# Side-chain changes in a minibinder against ribosomal protein bS16

The target is bS16, a protein of the small subunit of the bacterial ribosome. The site considered here comprises a β-strand and neighbouring helices and loops, and the binder is a 69-residue miniprotein.

Target sequence: MIKLRLKRFGKKRAACYRIVAINSRDRRDGRPLEELGFYDPIKDETRLKVDAIVKRLKDGAQPSDTVRRILEKANVFEQVKA

Starting binder sequence: MTIIKGDYLIIQTPIGNIFTIPRRSLESLRRVLSRLERELRDPSGAKAIEMRRIIRTVKSYIKEVERHQ

Here is the predicted structure of the unmutated complex.
Amino acid sequence: MIKLRLKRFGKKRAACYRIVAINSRDRRDGRPLEELGFYDPIKDETRLKVDAIVKRLKDGAQPSDTVRRILEKANVFEQVKA
Amino acid sequence: MTIIKGDYLIIQTPIGNIFTIPRRSLESLRRVLSRLERELRDPSGAKAIEMRRIIRTVKSYIKEVERHQ
């Protein structure tokens, strides 16, 4: 099952997150299948590869609750319905 | 394409990226603009074109807000 989730990076006091697709059944080391975007909670800024995200969602990928909220804020689910 | 949704400016670029940016104050918008212009220092090709479009969009929005001050 492919999941969409946040992967933390950056400095201790300036953590940022990548939005990534992972295979939840692959226990090798959790390396992402694809990097889909970026979220900076301090600046409240998001950058999304929306075409790639829409493709993953249409293929049945499951976003985490936090990723789902980010995608809703950016109006991404409207493009899935199209 | 640019959408205003709540406290956010949502910018979708032709190559399939969306940027969401808080629009609560001119100060925050100017900080975002400064950072975007700094990022443009070294990119090339499609990334540079995308960044210039986002910068242009943010600049245009700032001017619109300043007109109402």

All structures and binding effects described here are computed rather than measured. Every change is made in the binder, on the best design so far, and residues of bS16 are marked as the target's.

## G16→S

G16, in the binder's third strand, has no steady contact with the target. With G16→S in place, the target is predicted to be engaged worse than by the starting design. No reliable pose emerges to explain why, and glycine stays.

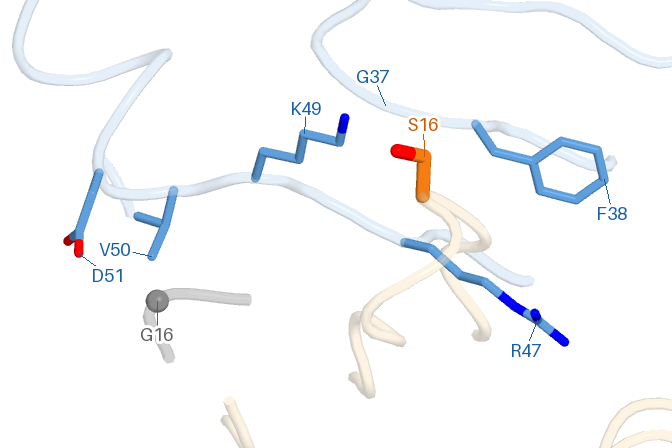
G16→S overlaid on the earlier pose near target K49, V50 and D51, with the old side chain gray, the new one orange and target residues blue. Each close-up shows one of several predicted models, with close polar atoms joined by dashes; the discussion ignores those that don't recur across predictions.

## T20→V

T20, in the same strand, also lacks a steady contact. For the T20→V variant, the predicted strength of binding grows. The pose shifts: V20 forms a backbone hydrogen bond with target T46 and rests against target T46, K73 and A74, while binder R35 nears the like-charged target K43. A compact, branched side chain appears to suit this spot, although the shift obscures why valine outdoes threonine here. The change is kept.

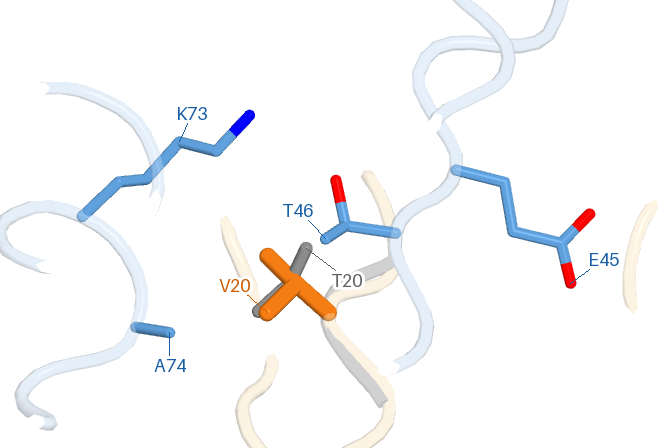
T20→V beside target E45, T46, K73 and A74.

## I3→K/Y8→I/G16→Q

I3, in the first strand, grazes target N75. Y8, in the second, hydrogen-bonds to target D44 and lies against target D44 and K73, while G16 now makes backbone hydrogen bonds with target V50 and D51. The I3→K/Y8→I/G16→Q variant is predicted to bind the target better.

K3 remains peripheral, I8 retains only the contact with target K73, and Q16 keeps the bond to target V50 while leaning on target D51. Elsewhere, binder K5 bonds to the backbone of target K73, and binder S28 and I21 reach target E45. Binder V20 leaves target K73, and binder R35 leaves target K43. New hydrogen bonds and reduced repulsion may contribute, but no single change can be credited. All three are carried forward.

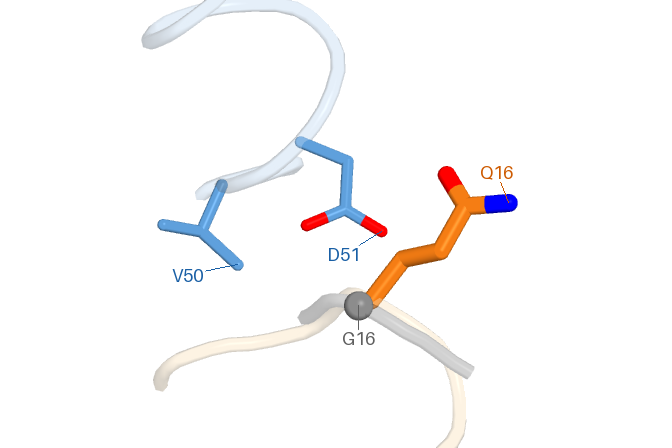
G16→Q beside target V50 and D51.

## E27→Q

E27, in the binder's first helix, rests against target K43. With E27→Q in place, the target is expected to be engaged about as well as by the best design so far. Q27 only brushes that lysine, which suggests that neither the contact nor the negative charge matters much. E27 is retained.

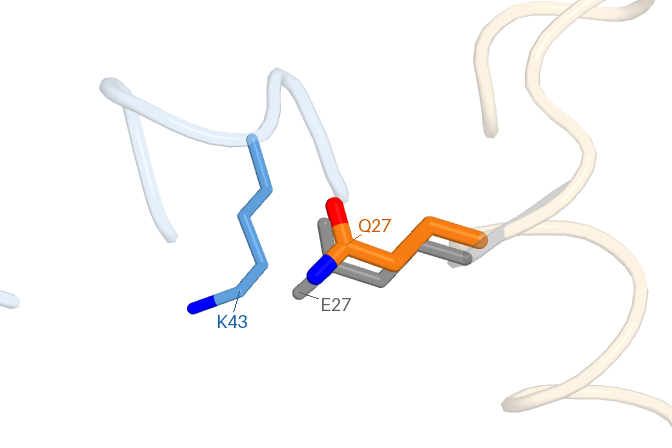
E27→Q beside target K43.

## V20→H

V20 pairs with the backbone of target T46 and nestles against target T46 and A74. For the V20→H variant, the computed strength of binding shrinks sharply. The binder can no longer be placed reliably, perhaps because the imidazole ring is too bulky to let the strands meet. Valine stays.

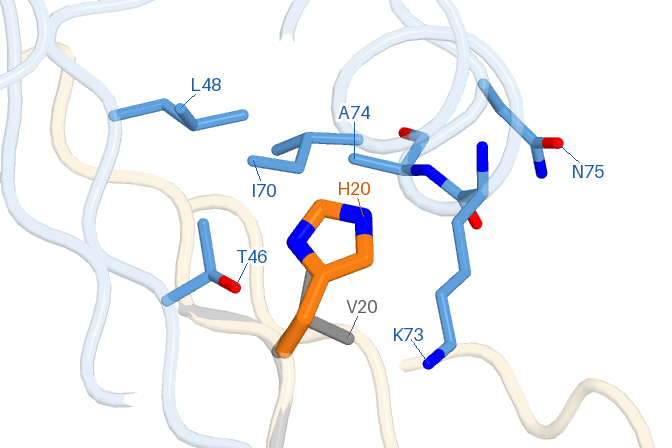
V20→H overlaid on the earlier pose near target T46, L48, K73 and A74.

## I18→L

I18, in the third strand, makes a backbone hydrogen bond with target L48 and nonpolar contacts with target L48 and V50. The I18→L variant binds the target better in the prediction. Leucine preserves these contacts, while binder N17 gains one with target R47 and binder Q16 loses its contact with target D51. Moving the branch one carbon outward may improve the fit to this hydrophobic patch. L18 is adopted.

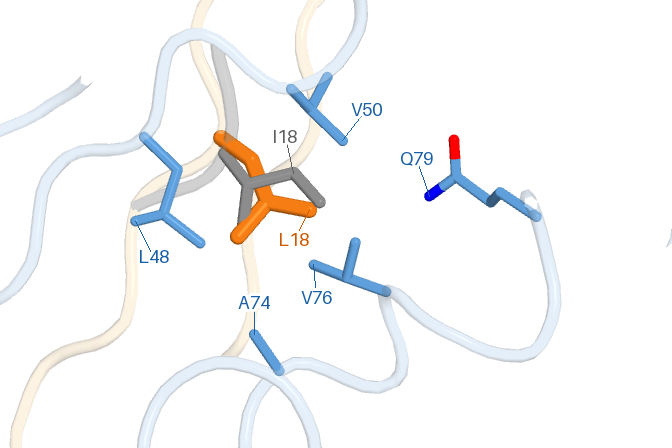
I18→L among target L48, V50, A74, V76 and Q79.

## P22→R

P22, late in the third strand, sits against target D44. With P22→R in place, the modelled target is engaged far worse than by the best design so far. No dependable pose remains, although arginine could in principle pair with aspartate. Proline's compact, rigid ring may matter more than charge, and it is retained.

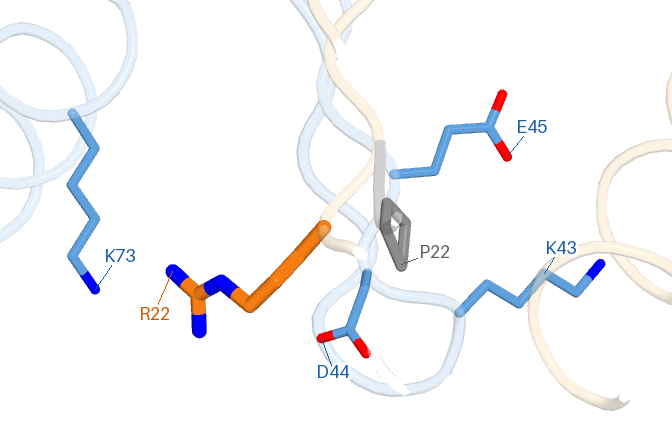
P22→R near target K43, D44, E45 and K73.

## K5→S/P22→N/R31→H

K5, in the first strand, hydrogen-bonds to target N75 and the backbone of target E72 and K73. P22 touches target D44, and R31, in the first helix, forms a salt bridge with target E45 while lying against target K43. For the K5→S/P22→N/R31→H variant, the predicted strength of binding falls steeply.

S5 has no steady contact, and N22 and H31 scarcely reach the former partners, although binder V20 gains packing against target T46. The loss plausibly reflects several weakened anchors, whose shares cannot be separated. None of the changes is kept.

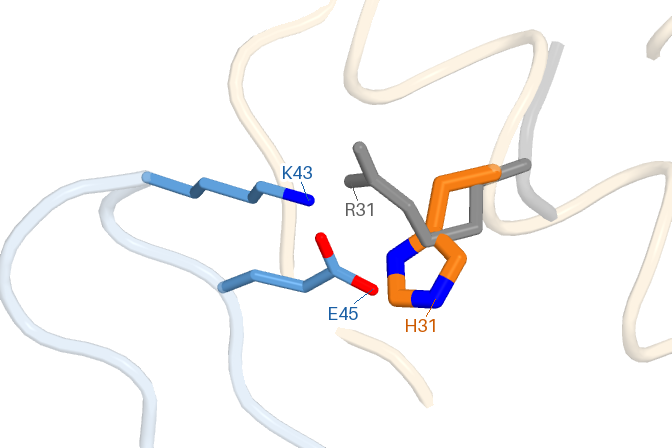
R31→H beside target K43 and E45.

## S28→D

S28, in the first helix, fits against target E45 and hydrogen-bonds to it. The S28→D variant is predicted to bind the target far worse. Its pose is uncertain, but replacing a hydrogen-bond donor with a carboxylate next to glutamate would be expected to cause repulsion. Serine stays.

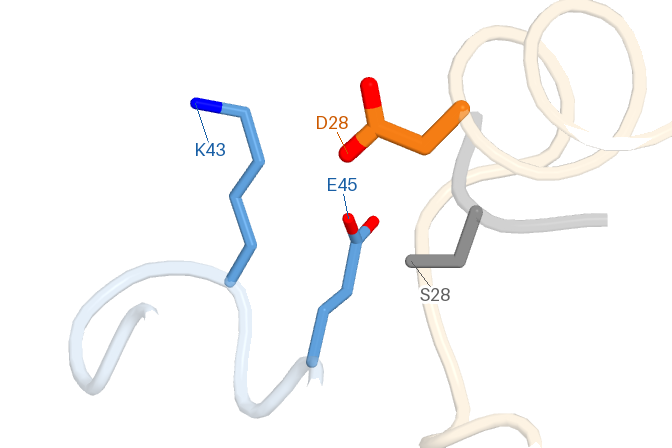
S28→D overlaid on the earlier pose near target K43 and E45.

## V20→T

V20 at this stage bonds to the backbone of target T46 and touches target A74. With V20→T in place, the target is predicted to be engaged about as well as by the best design so far. Threonine keeps both contacts and adds a hydrogen bond to target T46, which may offset the cost of burying a hydroxyl group. Valine's earlier advantage thus seems to depend on the surrounding design. V20 is retained.

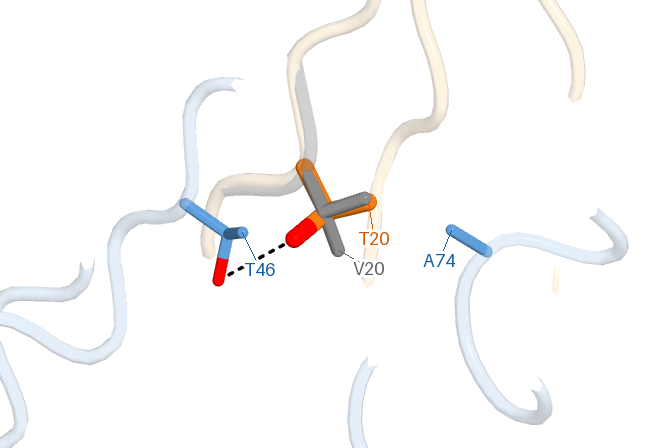
V20→T beside target T46 and A74.

## Q16→G

Q16 now holds the target only through a backbone hydrogen bond with target V50. For the Q16→G variant, the modelled strength of binding grows. Glycine makes the same bond, while binder V20 gains packing against target T46 and binder N17 loses it against target R47. Glycine's conformational freedom may ease strand pairing, and the earlier triple change possibly succeeded despite its glutamine. G16 is carried forward.

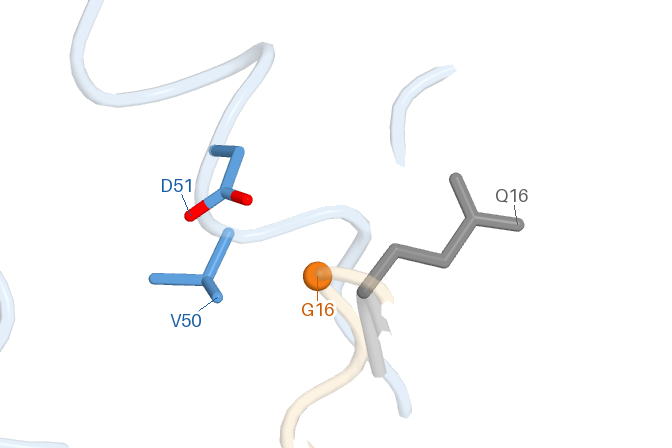
Q16→G beside target V50 and D51.

## S28→H

S28 still hydrogen-bonds to target E45 at close quarters. The S28→H variant is computed to bind the target far worse. No trustworthy pose is found. Histidine can also donate a hydrogen bond, so its size is the likelier problem, and the change is dropped.

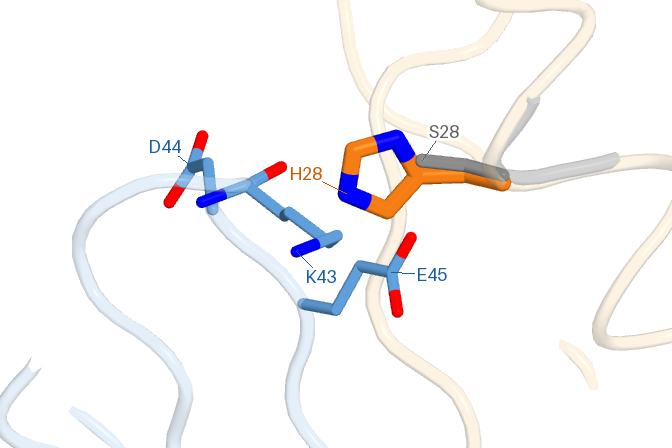
S28→H overlaid on the earlier pose near target K43, D44 and E45.

## Q12→M

Q12, in the second strand, lies against target V50 and hydrogen-bonds to target Q79. With Q12→M in place, predicted engagement is far worse than for the best design so far. The complex has no well-defined arrangement. Methionine is similar in length but lacks the amide, which points to the hydrogen bond as important. Glutamine stays.

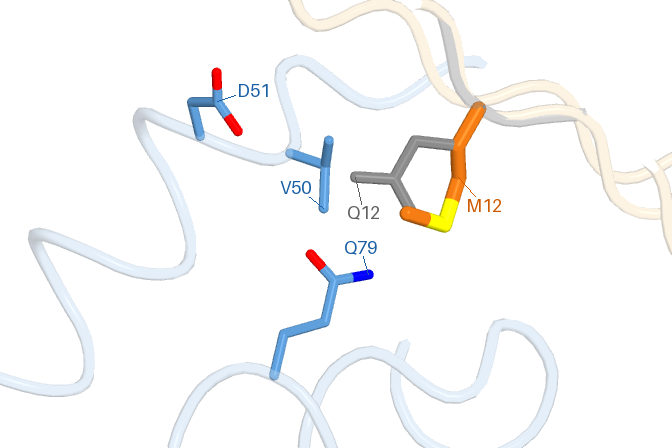
Q12→M overlaid on the earlier pose near target V50, D51 and Q79.

## S28→T

This change adds a methyl group beside the hydroxyl of S28, the hydrogen-bonding partner of target E45. For the S28→T variant, the expected strength of binding shrinks. T28 still touches target E45, as binder I21 now does, but the hydrogen bond is gone. The methyl group may turn the hydroxyl away, and serine is retained.

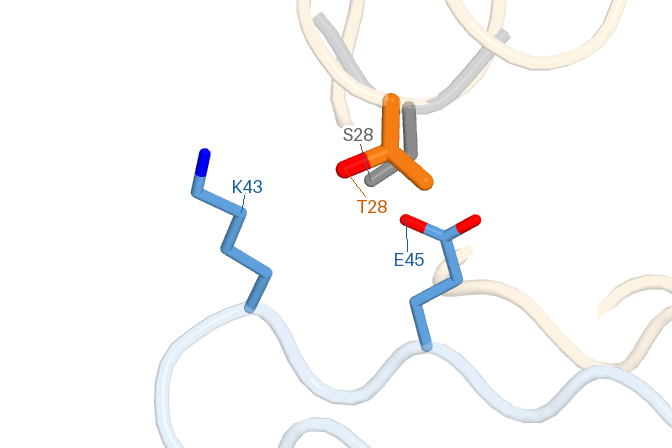
S28→T beside target K43 and E45.

## L18→F

L18 pairs with the backbone of target L48 and covers target L48 and V50. The L18→F variant is predicted to bind the target far worse. It cannot be positioned with confidence. The patch probably has room for an aliphatic side chain but not a rigid aromatic ring, and leucine stays.

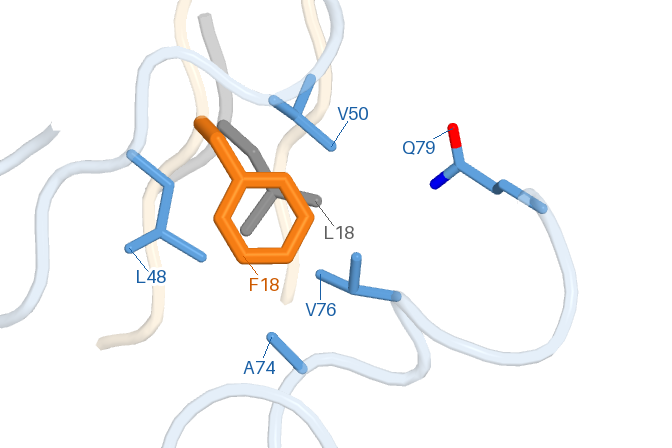
L18→F overlaid on the earlier pose near target L48, V50, V76 and Q79.

## I10→R/N17→A/I21→V

I10, in the second strand, rests on target A74. In the third, N17 grazes target L48, K49 and V50, and I21 grazes target D44 and E45. With all three changes in place, the modelled target is engaged worse than by the best design so far.

R10 still touches target A74 and bonds to its backbone, while A17 and V21 remain marginal. However, binder K5 loses its bonds to target K73 and N75, and binder Q12 lifts off target V50. Arginine may disturb its neighbours, though this variant does not isolate it. The changes are discarded.

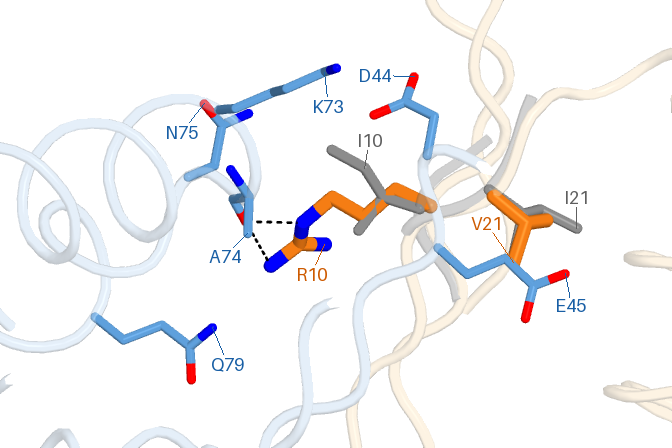
I10→R/I21→V near target D44, E45, K73, A74 and N75.

## I10→K

Here I10, with its nonpolar contact to target A74, is changed alone. For the I10→K variant, the computed strength of binding shrinks. K10 trades that contact for a hydrogen bond to the backbone of target K73. Binder I21 gains contact with target E45, but binder K5 again loses its bonds to target K73 and N75, and binder I8 leaves target K73. A long cationic side chain here appears to displace K5, and isoleucine is retained.

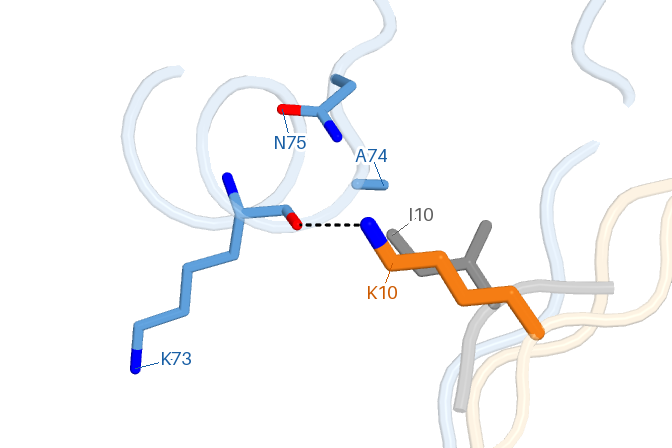
I10→K beside target K73, A74 and N75.

## R31→E

R31 forms a salt bridge with target E45 but also lies against the like-charged target K43. The R31→E variant is expected to bind the target far worse. No reliable pose results. Losing the bridge and facing a second carboxylate probably outweighs any attraction to the lysine, and arginine stays.

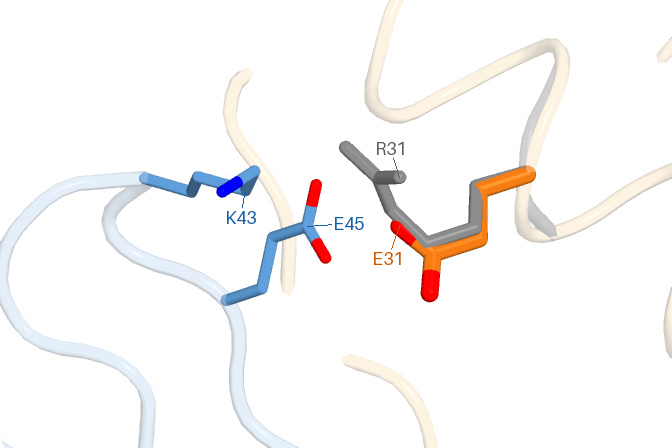
R31→E overlaid on the earlier pose near target K43 and E45.

## What the target asks of a binder

The best design overall carries I3→K/Y8→I/I18→L/T20→V. It is predicted to bind far better than the starting design, with a confidently modelled interface.

Final binder sequence: MTKIKGDILIIQTPIGNLFVIPRRSLESLRRVLSRLERELRDPSGAKAIEMRRIIRTVKSYIKEVERHQ

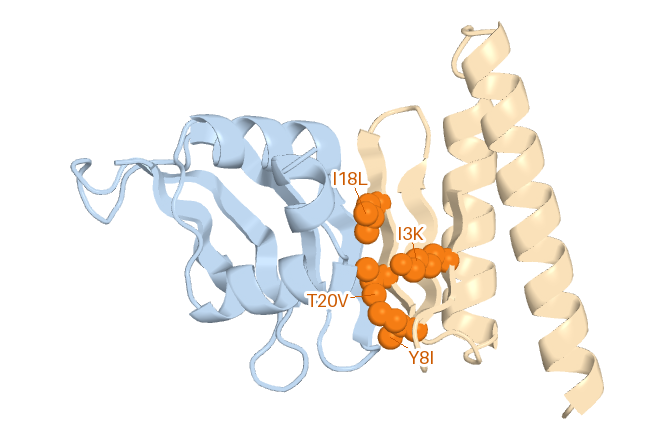
The whole final complex, with the target pale blue, the binder pale orange and side chains that differ from the start as orange spheres.

The predictions favor an interface built on strand pairing, with binder positions 16, 18 and 20 bonded to the backbone of target V50, L48 and T46, respectively. They prefer glycine at 16, leucine at 18 and a small β-branched residue at 20, where threonine can match valine in a suitable background. Bulky rings at 18 or 20 are strongly disfavored.

On one flank, the favored design has K5 hydrogen-bonding to target E72, K73 and N75, isoleucines at 8 and 10 against target K73 and A74, and the amide of Q12 reaching target Q79. Positive charge at 10 and methionine at 12 are best avoided.

On the other flank, the predictions favor proline at 22 against target D44, with a small serine at 28 and a cationic arginine at 31 both engaging target E45. Position 27 tolerates losing its charge, whereas arginine at 22, larger side chains at 28 and acidic residues at 28 or 31 all weaken predicted binding.